# A nanobody on the helices and loop of a TIGR04076 family protein

The surface covered by this nanobody, on a bacterial TIGR04076 family protein, consisted mainly of two largely hydrophobic helical stretches and a polar, acidic loop. All structures and outcomes here were computed, and none was checked by experiment.

Target sequence: MRDPMLTAFAKEMLKMSDEDIEKVPPEQEQDFKNAMANFAKYRLVAEVAQARYCAAGVHVGQKLVLNGVQIDGDASDCPLCVGLIAPLERAWAVFLDRCYKNRDLTAPLGGVRCADPGLDAGGLGSVLFDVRIEEIG

Starting nanobody: EVQLVESGGGLVQPGGSLRLSCAASGRTDGIVIMGWFRQAPGQEREFVALIVLKSGTTDYSDSAKGRFTISRDNAKNTVYLQMNSLKPEDTGVYFCAAIARGYFASLYWGQGTQVTVSS

This is the structural model for those sequences.
Amino acid sequence: MRDPMLTAFAKEMLKMSDEDIEKVPPEQEQDFKNAMANFAKYRLVAEVAQARYCAAGVHVGQKLVLNGVQIDGDASDCPLCVGLIAPLERAWAVFLDRCYKNRDLTAPLGGVRCADPGLDAGGLGSVLFDVRIEEIG
Amino acid sequence: EVQLVESGGGLVQPGGSLRLSCAASGRTDGIVIMGWFRQAPGQEREFVALIVLKSGTTDYSDSAKGRFTISRDNAKNTVYLQMNSLKPEDTGVYFCAAIARGYFASLYWGQGTQVTVSS
Repeated sequence: MRDPMLTAFAKEMLKMSDEDIEKVPPEQEQDFKNAMANFAKYRLVAEVAQARYCAAGVHVGQKLVLNGVQIDGDASDCPLCVGLIAPLERAWAVFLDRCYKNRDLTAPLGGVRCADPGLDAGGLGSVLFDVRIEEIG
Repeated sequence: EVQLVESGGGLVQPGGSLRLSCAASGRTDGIVIMGWFRQAPGQEREFVALIVLKSGTTDYSDSAKGRFTISRDNAKNTVYLQMNSLKPEDTGVYFCAAIARGYFASLYWGQGTQVTVSS
């Protein structure tokens, strides 16, 4: 790891040893620098587009906001349904790759469904989120 | 969510001094490290100095050691770069940078302030 700011963060905040800091390959260091810059500018938003019989009480217009690798509890007004975790993580993985590799962050992500298959398919509720990347600010 | 505004740049003769300021605003409670970089015409942006805000730990490039001092005013979310014994090779755009620890480590940059050292 050669970047002084990232090295200071790794040492002082992450408490990484000097040996482990030296092991970071240049390409991986560049990915982290790209992600840090993109996370300063962009966030992932999952907005409820459709909601039917959701046991978690989710309704249209509610949002889950992800900043970096965490859900922003202050910016989110939607309960996190356990059945949404895996589908949402897949959308997040795409966002993360775009941030690491400086890909097109404006490209659509599409929709994500809660794991509940709905009344006609042996479940009860049906929730569709519209997932997008937004500029912060 | 963090904005950085540099000031204090200008034209100065060799051997002179300048004091740069960088004020942080927005969600500043997560800022952990601030620093200065510079970019000379036709060159890559290069590290000058950094400070870890909590501990006060500093680091300097070889070209800055002994001539430049980074300091902080945590109450104002501001860092300063005192530049003494300026040389023509110090000419360039000086950028403030900040790492904020919140939901992830985020790196923010200011717009830069021009420093010109010329007789």

Numbering runs sequentially along each chain, without an antibody scheme. Initially, CDR1, CDR2 and two framework phenylalanines covered the target's first helix, from Pro4 to Met13. CDR3 reached that helix too, along with the target's second helical patch (Met36 to Ala40) and the loop around Asp72. Each round mutated the parent sequence, meaning the best design so far.

## CDR3 and the helical patches

Round 1 introduced Leu53Met, Arg101Ser and Ser106Gly, and the design was predicted to bind more tightly. In CDR3, Ser101 gave up arginine's hydrogen bond to the backbone of target Met13, while Gly106 only grazed target Ala40, where serine had rested. Smaller residues may have let CDR3 settle, since binder Ile99 gained target Leu6 and binder Tyr103 made a backbone hydrogen bond to target Asn67. CDR2 position 53 had no lasting contact either way. All three mutations were kept.

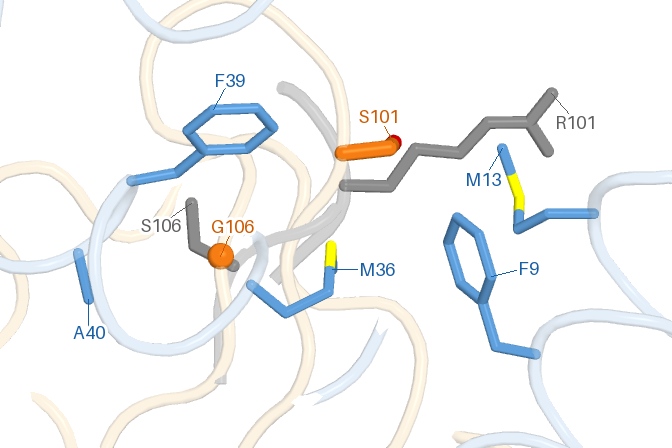
Ser106Gly and Arg101Ser near target Phe9, Met13, Met36 and Ala40, with old side chains gray, new ones orange and target residues blue. These views use one predicted model apiece and draw its polar contacts as dashes; a bond that most other predictions lack is treated as absent in the text.

Round 2 paired Ile33Val with Gly106Ala and ranked about the same, leaving the parent sequence in place. In CDR1, valine retained target Met5 but lost Ala8 and Phe9, while the new alanine lay against target Phe39 and Ala40. These changes may have offset each other.

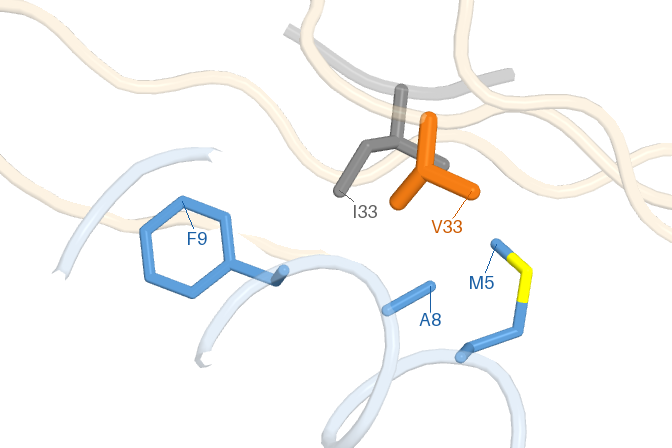
Ile33Val beside target Met5, Ala8 and Phe9.

With Ser101Val, Gly106Val and Tyr108Phe in round 3, the modelled interface deteriorated. The valines met target Phe9 and Ala40, respectively, but Phe108 lost tyrosine's contact with Ala40, and the hydrogen bond to target Asn67 disappeared. Branched side chains may have displaced their CDR3 neighbours.

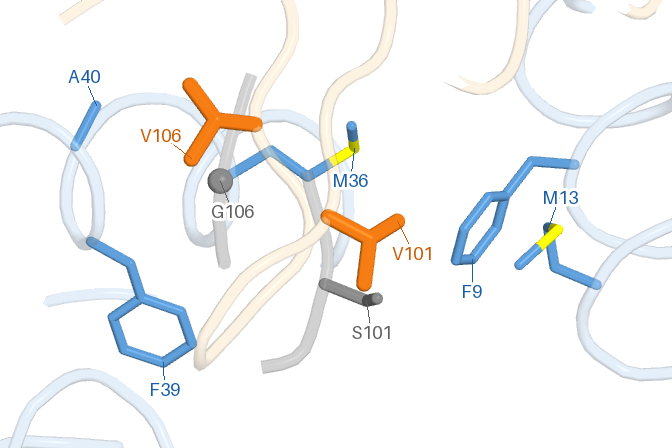
Gly106Val and Ser101Val with target Phe9, Met13, Phe39 and Ala40.

Met34Val, Ser101Gly and Tyr108Leu left predicted binding essentially unchanged in round 4 and were dropped. Leucine took over tyrosine's contact with target Ala40, suggesting that it needed no aromatic ring. Gly101 had no persistent partner, and binder position 34 still only brushed target Met5.

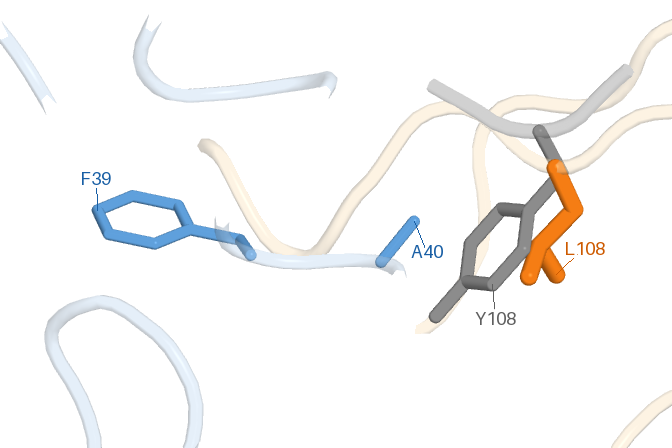
Tyr108Leu next to target Phe39 and Ala40.

Round 5 tried Ile99Leu and Leu107Phe, with a neutral predicted effect. Leu99 added target Met36, while Phe107 reached target Met5 and Leu6 and preserved the backbone-to-backbone hydrogen bond with Met36. The extra hydrophobic contact brought no evident benefit, and neither mutation was retained.

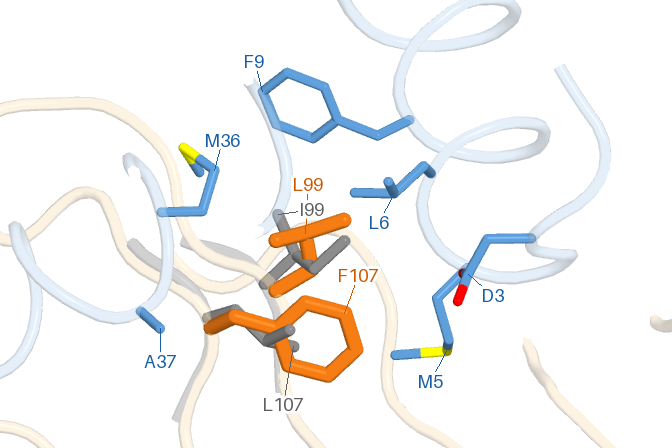
Ile99Leu and Leu107Phe among target Met5, Leu6, Phe9 and Met36.

## The middle of CDR3 and the polar loop

In round 6, Met34Thr, Tyr103Leu and Gly106Ala ranked level with the parent sequence, which stayed. Leu103 lost tyrosine's contact with target Ile71, and its backbone hydrogen bond moved from target Asn67 to Gln70, perhaps an even trade. Ala106 again met target Phe39 and Ala40, while Thr34 remained peripheral.

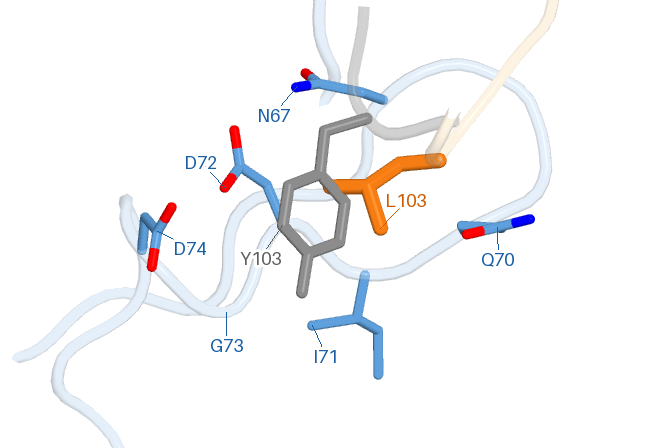
Tyr103Leu alongside target Asn67, Gln70, Ile71 and Asp72.

Round 7 combined Gly102Leu, Leu107Asp and Tyr108Phe and was predicted to bind worse. Leu102 reached target Phe9, Asp107 added a hydrogen bond to the backbone of target Ala37, and Phe108 stayed on target Ala40. However, binder Tyr103 lost target Asn67 and Asp72. Placing a charge against the target's hydrophobic Met36 may also have been costly.

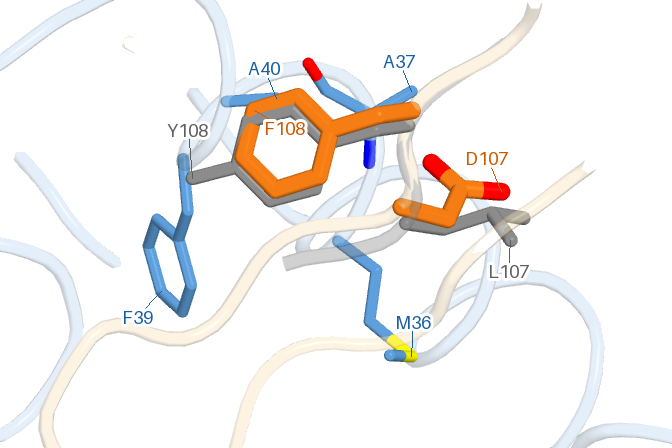
Leu107Asp and Tyr108Phe near target Met36, Ala37, Phe39 and Ala40.

With Ser55Thr and Tyr103Leu in round 8, the modelled interface improved. Thr55 in CDR2 brushed target Glu12, where serine had made no steady contact. Leu103 lay against target Asn67 and Asp72, its backbone again bonding to Gln70, and binder Val32 and Ser101 settled onto target Phe9. Leu103 had also appeared in a neutral combination, so the credit was uncertain. Both mutations entered the parent sequence.

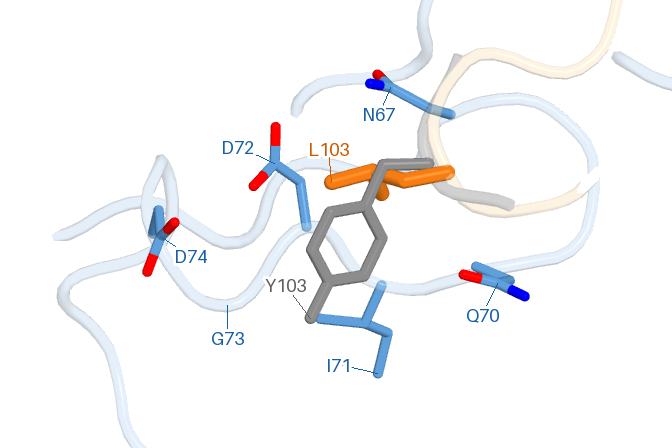
Tyr103Leu facing target Asn67, Gln70 and Asp72.

## Around the target's Phe39 and Ala40

The predicted effect of Met34Thr, Ala105Pro and Gly106Ala in round 9 was negative. Binder positions 105 and 106 had only skimmed the surface; now proline pressed on target Phe9 and Met36, and alanine on Phe39 and Ala40. Meanwhile binder Ile99 lost target Leu6, and Ser101 lost target Phe9 and Met13, suggesting that CDR3 had been drawn towards the second patch.

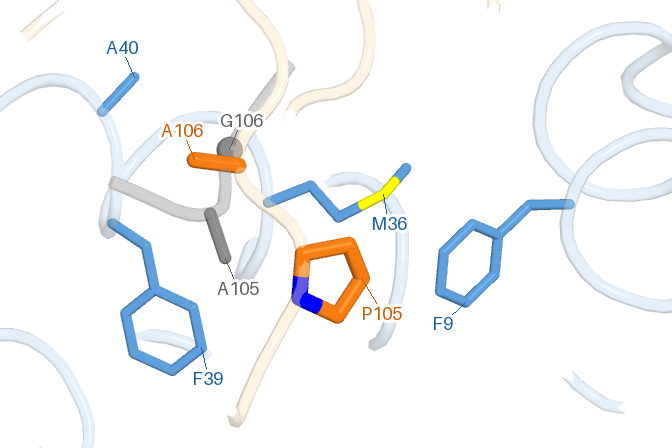
Ala105Pro and Gly106Ala with target Phe9, Met36, Phe39 and Ala40.

Round 10 repeated Met34Thr and Gly106Ala without the proline and also ranked below the parent sequence. Ala106 gained the same partners, while the binder's Ile99 and Ser101 again lost target Leu6 and Phe9, respectively. Thr34 hardly touched the target, although it could have affected the nanobody's own packing.

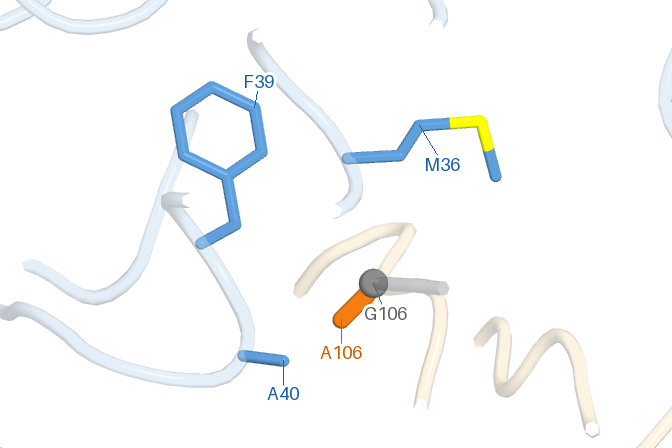
Gly106Ala beside target Met36, Phe39 and Ala40.

## Along the first helix and across to the loop

Round 11 brought Ile33Val, Val52Thr and Gly106Ala, and the design was predicted to bind more weakly. Val33 lost target Ala8, while Thr52 stayed on target Glu12 and binder Thr55 gained a hydrogen bond to that glutamate. Ala106 came with the same CDR3 losses as in round 10, making it a plausible but unproven cause.

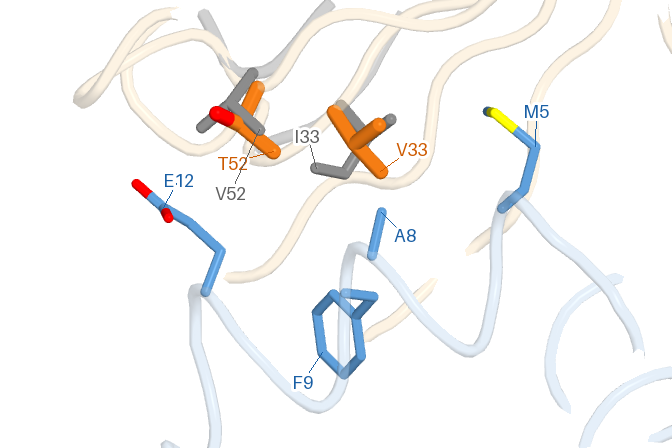
Ile33Val and Val52Thr along target Met5, Ala8, Phe9 and Glu12.

Thr55Asp, Ile99Leu and Gly102Asn ranked lower in round 12. Asp55 put a negative charge close to target Glu12, making repulsion a likely explanation. Leu99 exchanged target Leu6 for Met36, and Asn102, like glycine, scarcely reached target Gln70.

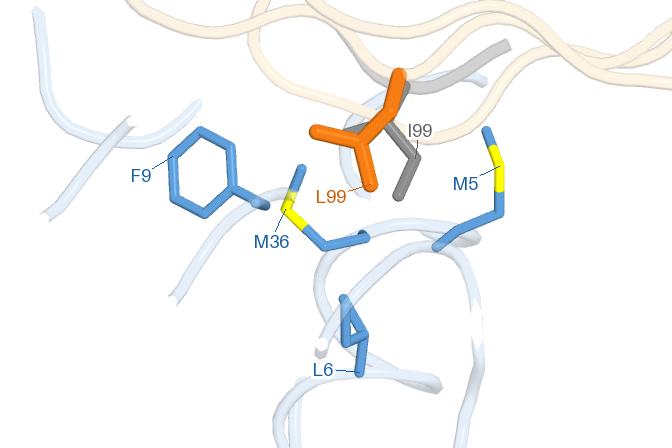
Ile99Leu amid target Met5, Leu6, Phe9 and Met36.

Round 13 tested Leu50Val, Gly102Asp and Leu107Ile and was predicted to bind far worse. In CDR2, Leu50 had spanned target Pro4, Met5 and Ala8, whereas valine reached only Met5. The nanobody shifted on the target, possibly for want of that support. Ile107 kept the backbone bond to target Met36 and added Met5, while Asp102 made little contact but brought negative charge towards an acidic loop.

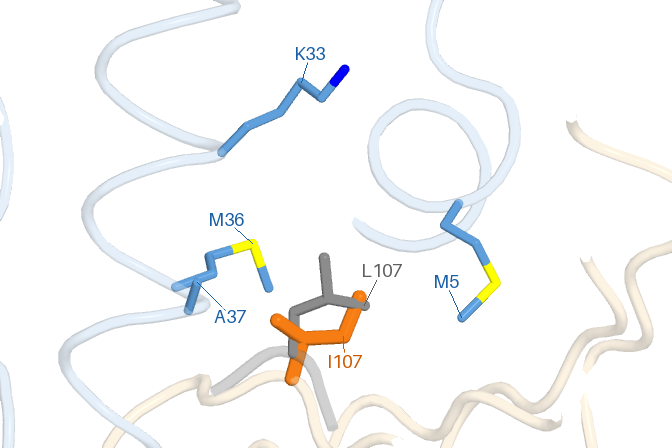
Leu107Ile near target Met5, Lys33, Met36 and Ala37.

Round 14 combined Ile33Val, Val52Thr and Phe104Lys and was predicted to bind better. Phe104 had only grazed the target loop, whereas lysine formed a salt bridge with its Asp72. Val33 and Thr52 kept their predecessors' partners, and binder Thr55 gained hydrogen bonding to target Glu12. The contrast with round 11 pointed to adding lysine, retaining Gly106, or both. All three mutations were carried forward.

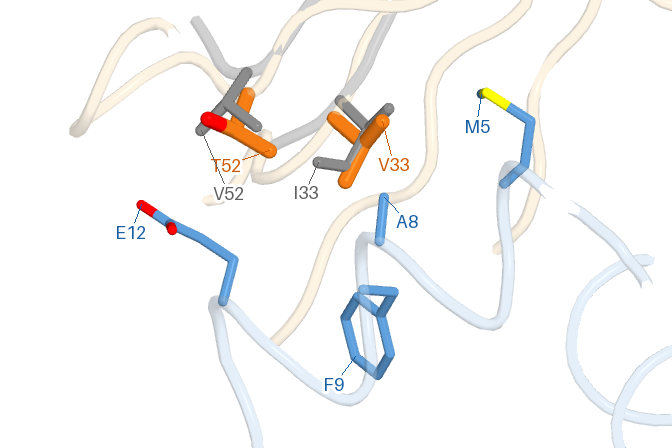
Ile33Val and Val52Thr beside target Met5, Ala8, Phe9 and Glu12.

For Leu50Ala, Thr52Asp and Gly102Tyr in round 15, the predicted effect was strongly negative. The nanobody could not be placed reliably, so the new contacts were unknown. Judging from the parent sequence's contacts, alanine probably removed packing around target Met5, and aspartate may have repelled target Glu12.

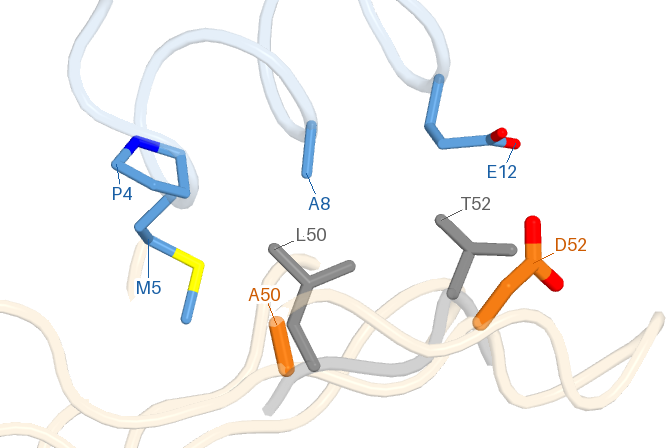
Leu50Ala and Thr52Asp with target Pro4, Met5, Ala8 and Glu12.

## Facing the target's Met36 and Met5

With Ala105Pro and Gly106Ala in round 16, the modelled interface deteriorated. Light contacts gave way to proline against target Phe39 and Val69, and alanine against Phe39 and Ala40. However, binder Leu103 lost its hydrogen bond to target Gln70, and Lys104 its salt bridge to target Asp72. Those polar losses apparently outweighed the added packing.

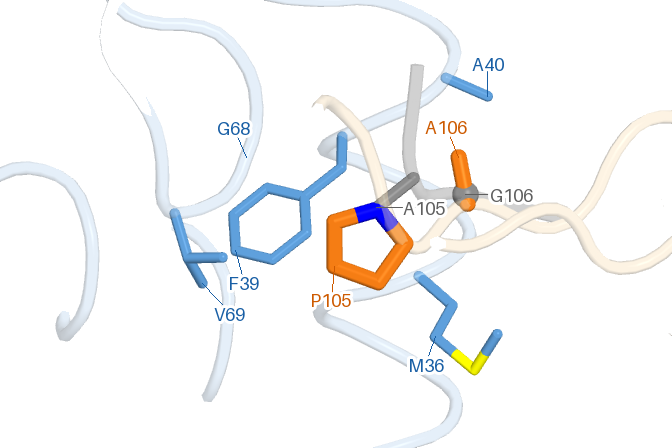
Ala105Pro and Gly106Ala near target Met36, Phe39, Ala40 and Val69.

Gly35Pro and Gly106Arg ranked far lower in round 17. No trustworthy binding arrangement emerged. Binder Gly35 had lightly touched target Met5, and Gly106 the second patch, so proline may have distorted the backbone or arginine may have lacked room.

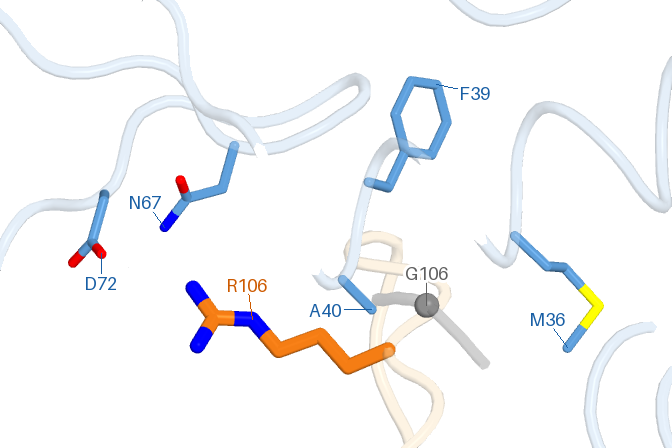
Gly106Arg with target Met36, Phe39, Ala40, Asn67 and Asp72.

Round 18 introduced Gly35Asn, Ser101Arg and Leu107Pro, and the design was predicted to bind much more weakly. Its placement was again too uncertain to assign contacts. Proline lacks an amide hydrogen and may have disrupted Leu107's backbone pairing with target Met36, though crowding by either other mutation was also possible.

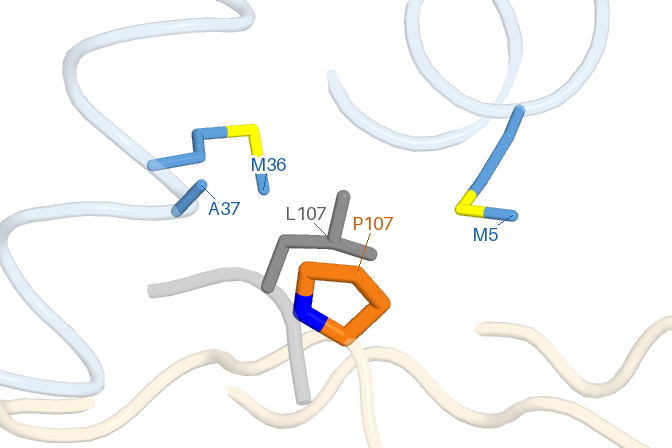
Leu107Pro beside target Met5, Met36 and Ala37.

## The whole interface

The best design came from round 14 and carried Ile33Val, Val52Thr, Leu53Met, Ser55Thr, Arg101Ser, Tyr103Leu, Phe104Lys and Ser106Gly. It ranked far higher than the starting nanobody, with moderate confidence in its predicted interface.

Final nanobody: EVQLVESGGGLVQPGGSLRLSCAASGRTDGIVVMGWFRQAPGQEREFVALITMKTGTTDYSDSAKGRFTISRDNAKNTVYLQMNSLKPEDTGVYFCAAIASGLKAGLYWGQGTQVTVSS

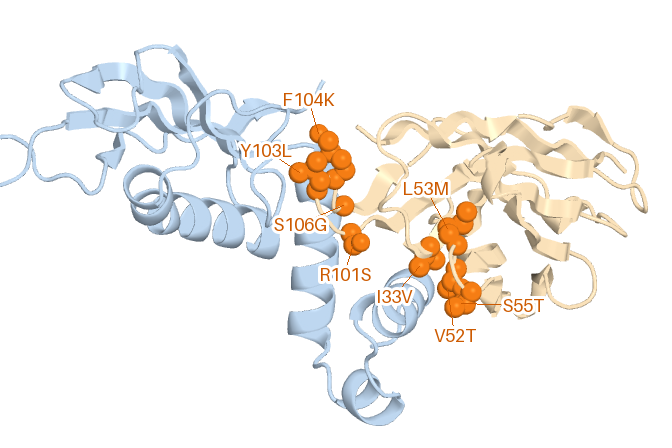
The final complex, with the target pale blue, the binder pale orange and side chains that differ from the start as orange spheres.

The predictions favored a hydrophobic cover for the target's first helix, supplied by binder Val32, Val33, Phe37, Phe47, Leu50 and Ile99, with a small Ser101 alongside. On the second patch, they favored binder Leu107 pairing its backbone with target Met36, and tyrosine or leucine at 108 resting on target Ala40. At the polar edges, they favored neutral threonines at binder positions 52 and 55 beside target Glu12, a backbone hydrogen bond from Leu103 to target Gln70, and a positive Lys104 opposite target Asp72.

Because mutations came in groups, the cautions for single positions were inferences. The predictions argued against shortening binder Leu50, placing acids near target Glu12, replacing binder Gly35, or putting proline at 105, or proline or aspartate at 107. They also favored glycine at binder position 106, where alanine and valine added local contacts but repeatedly came with losses elsewhere in CDR3.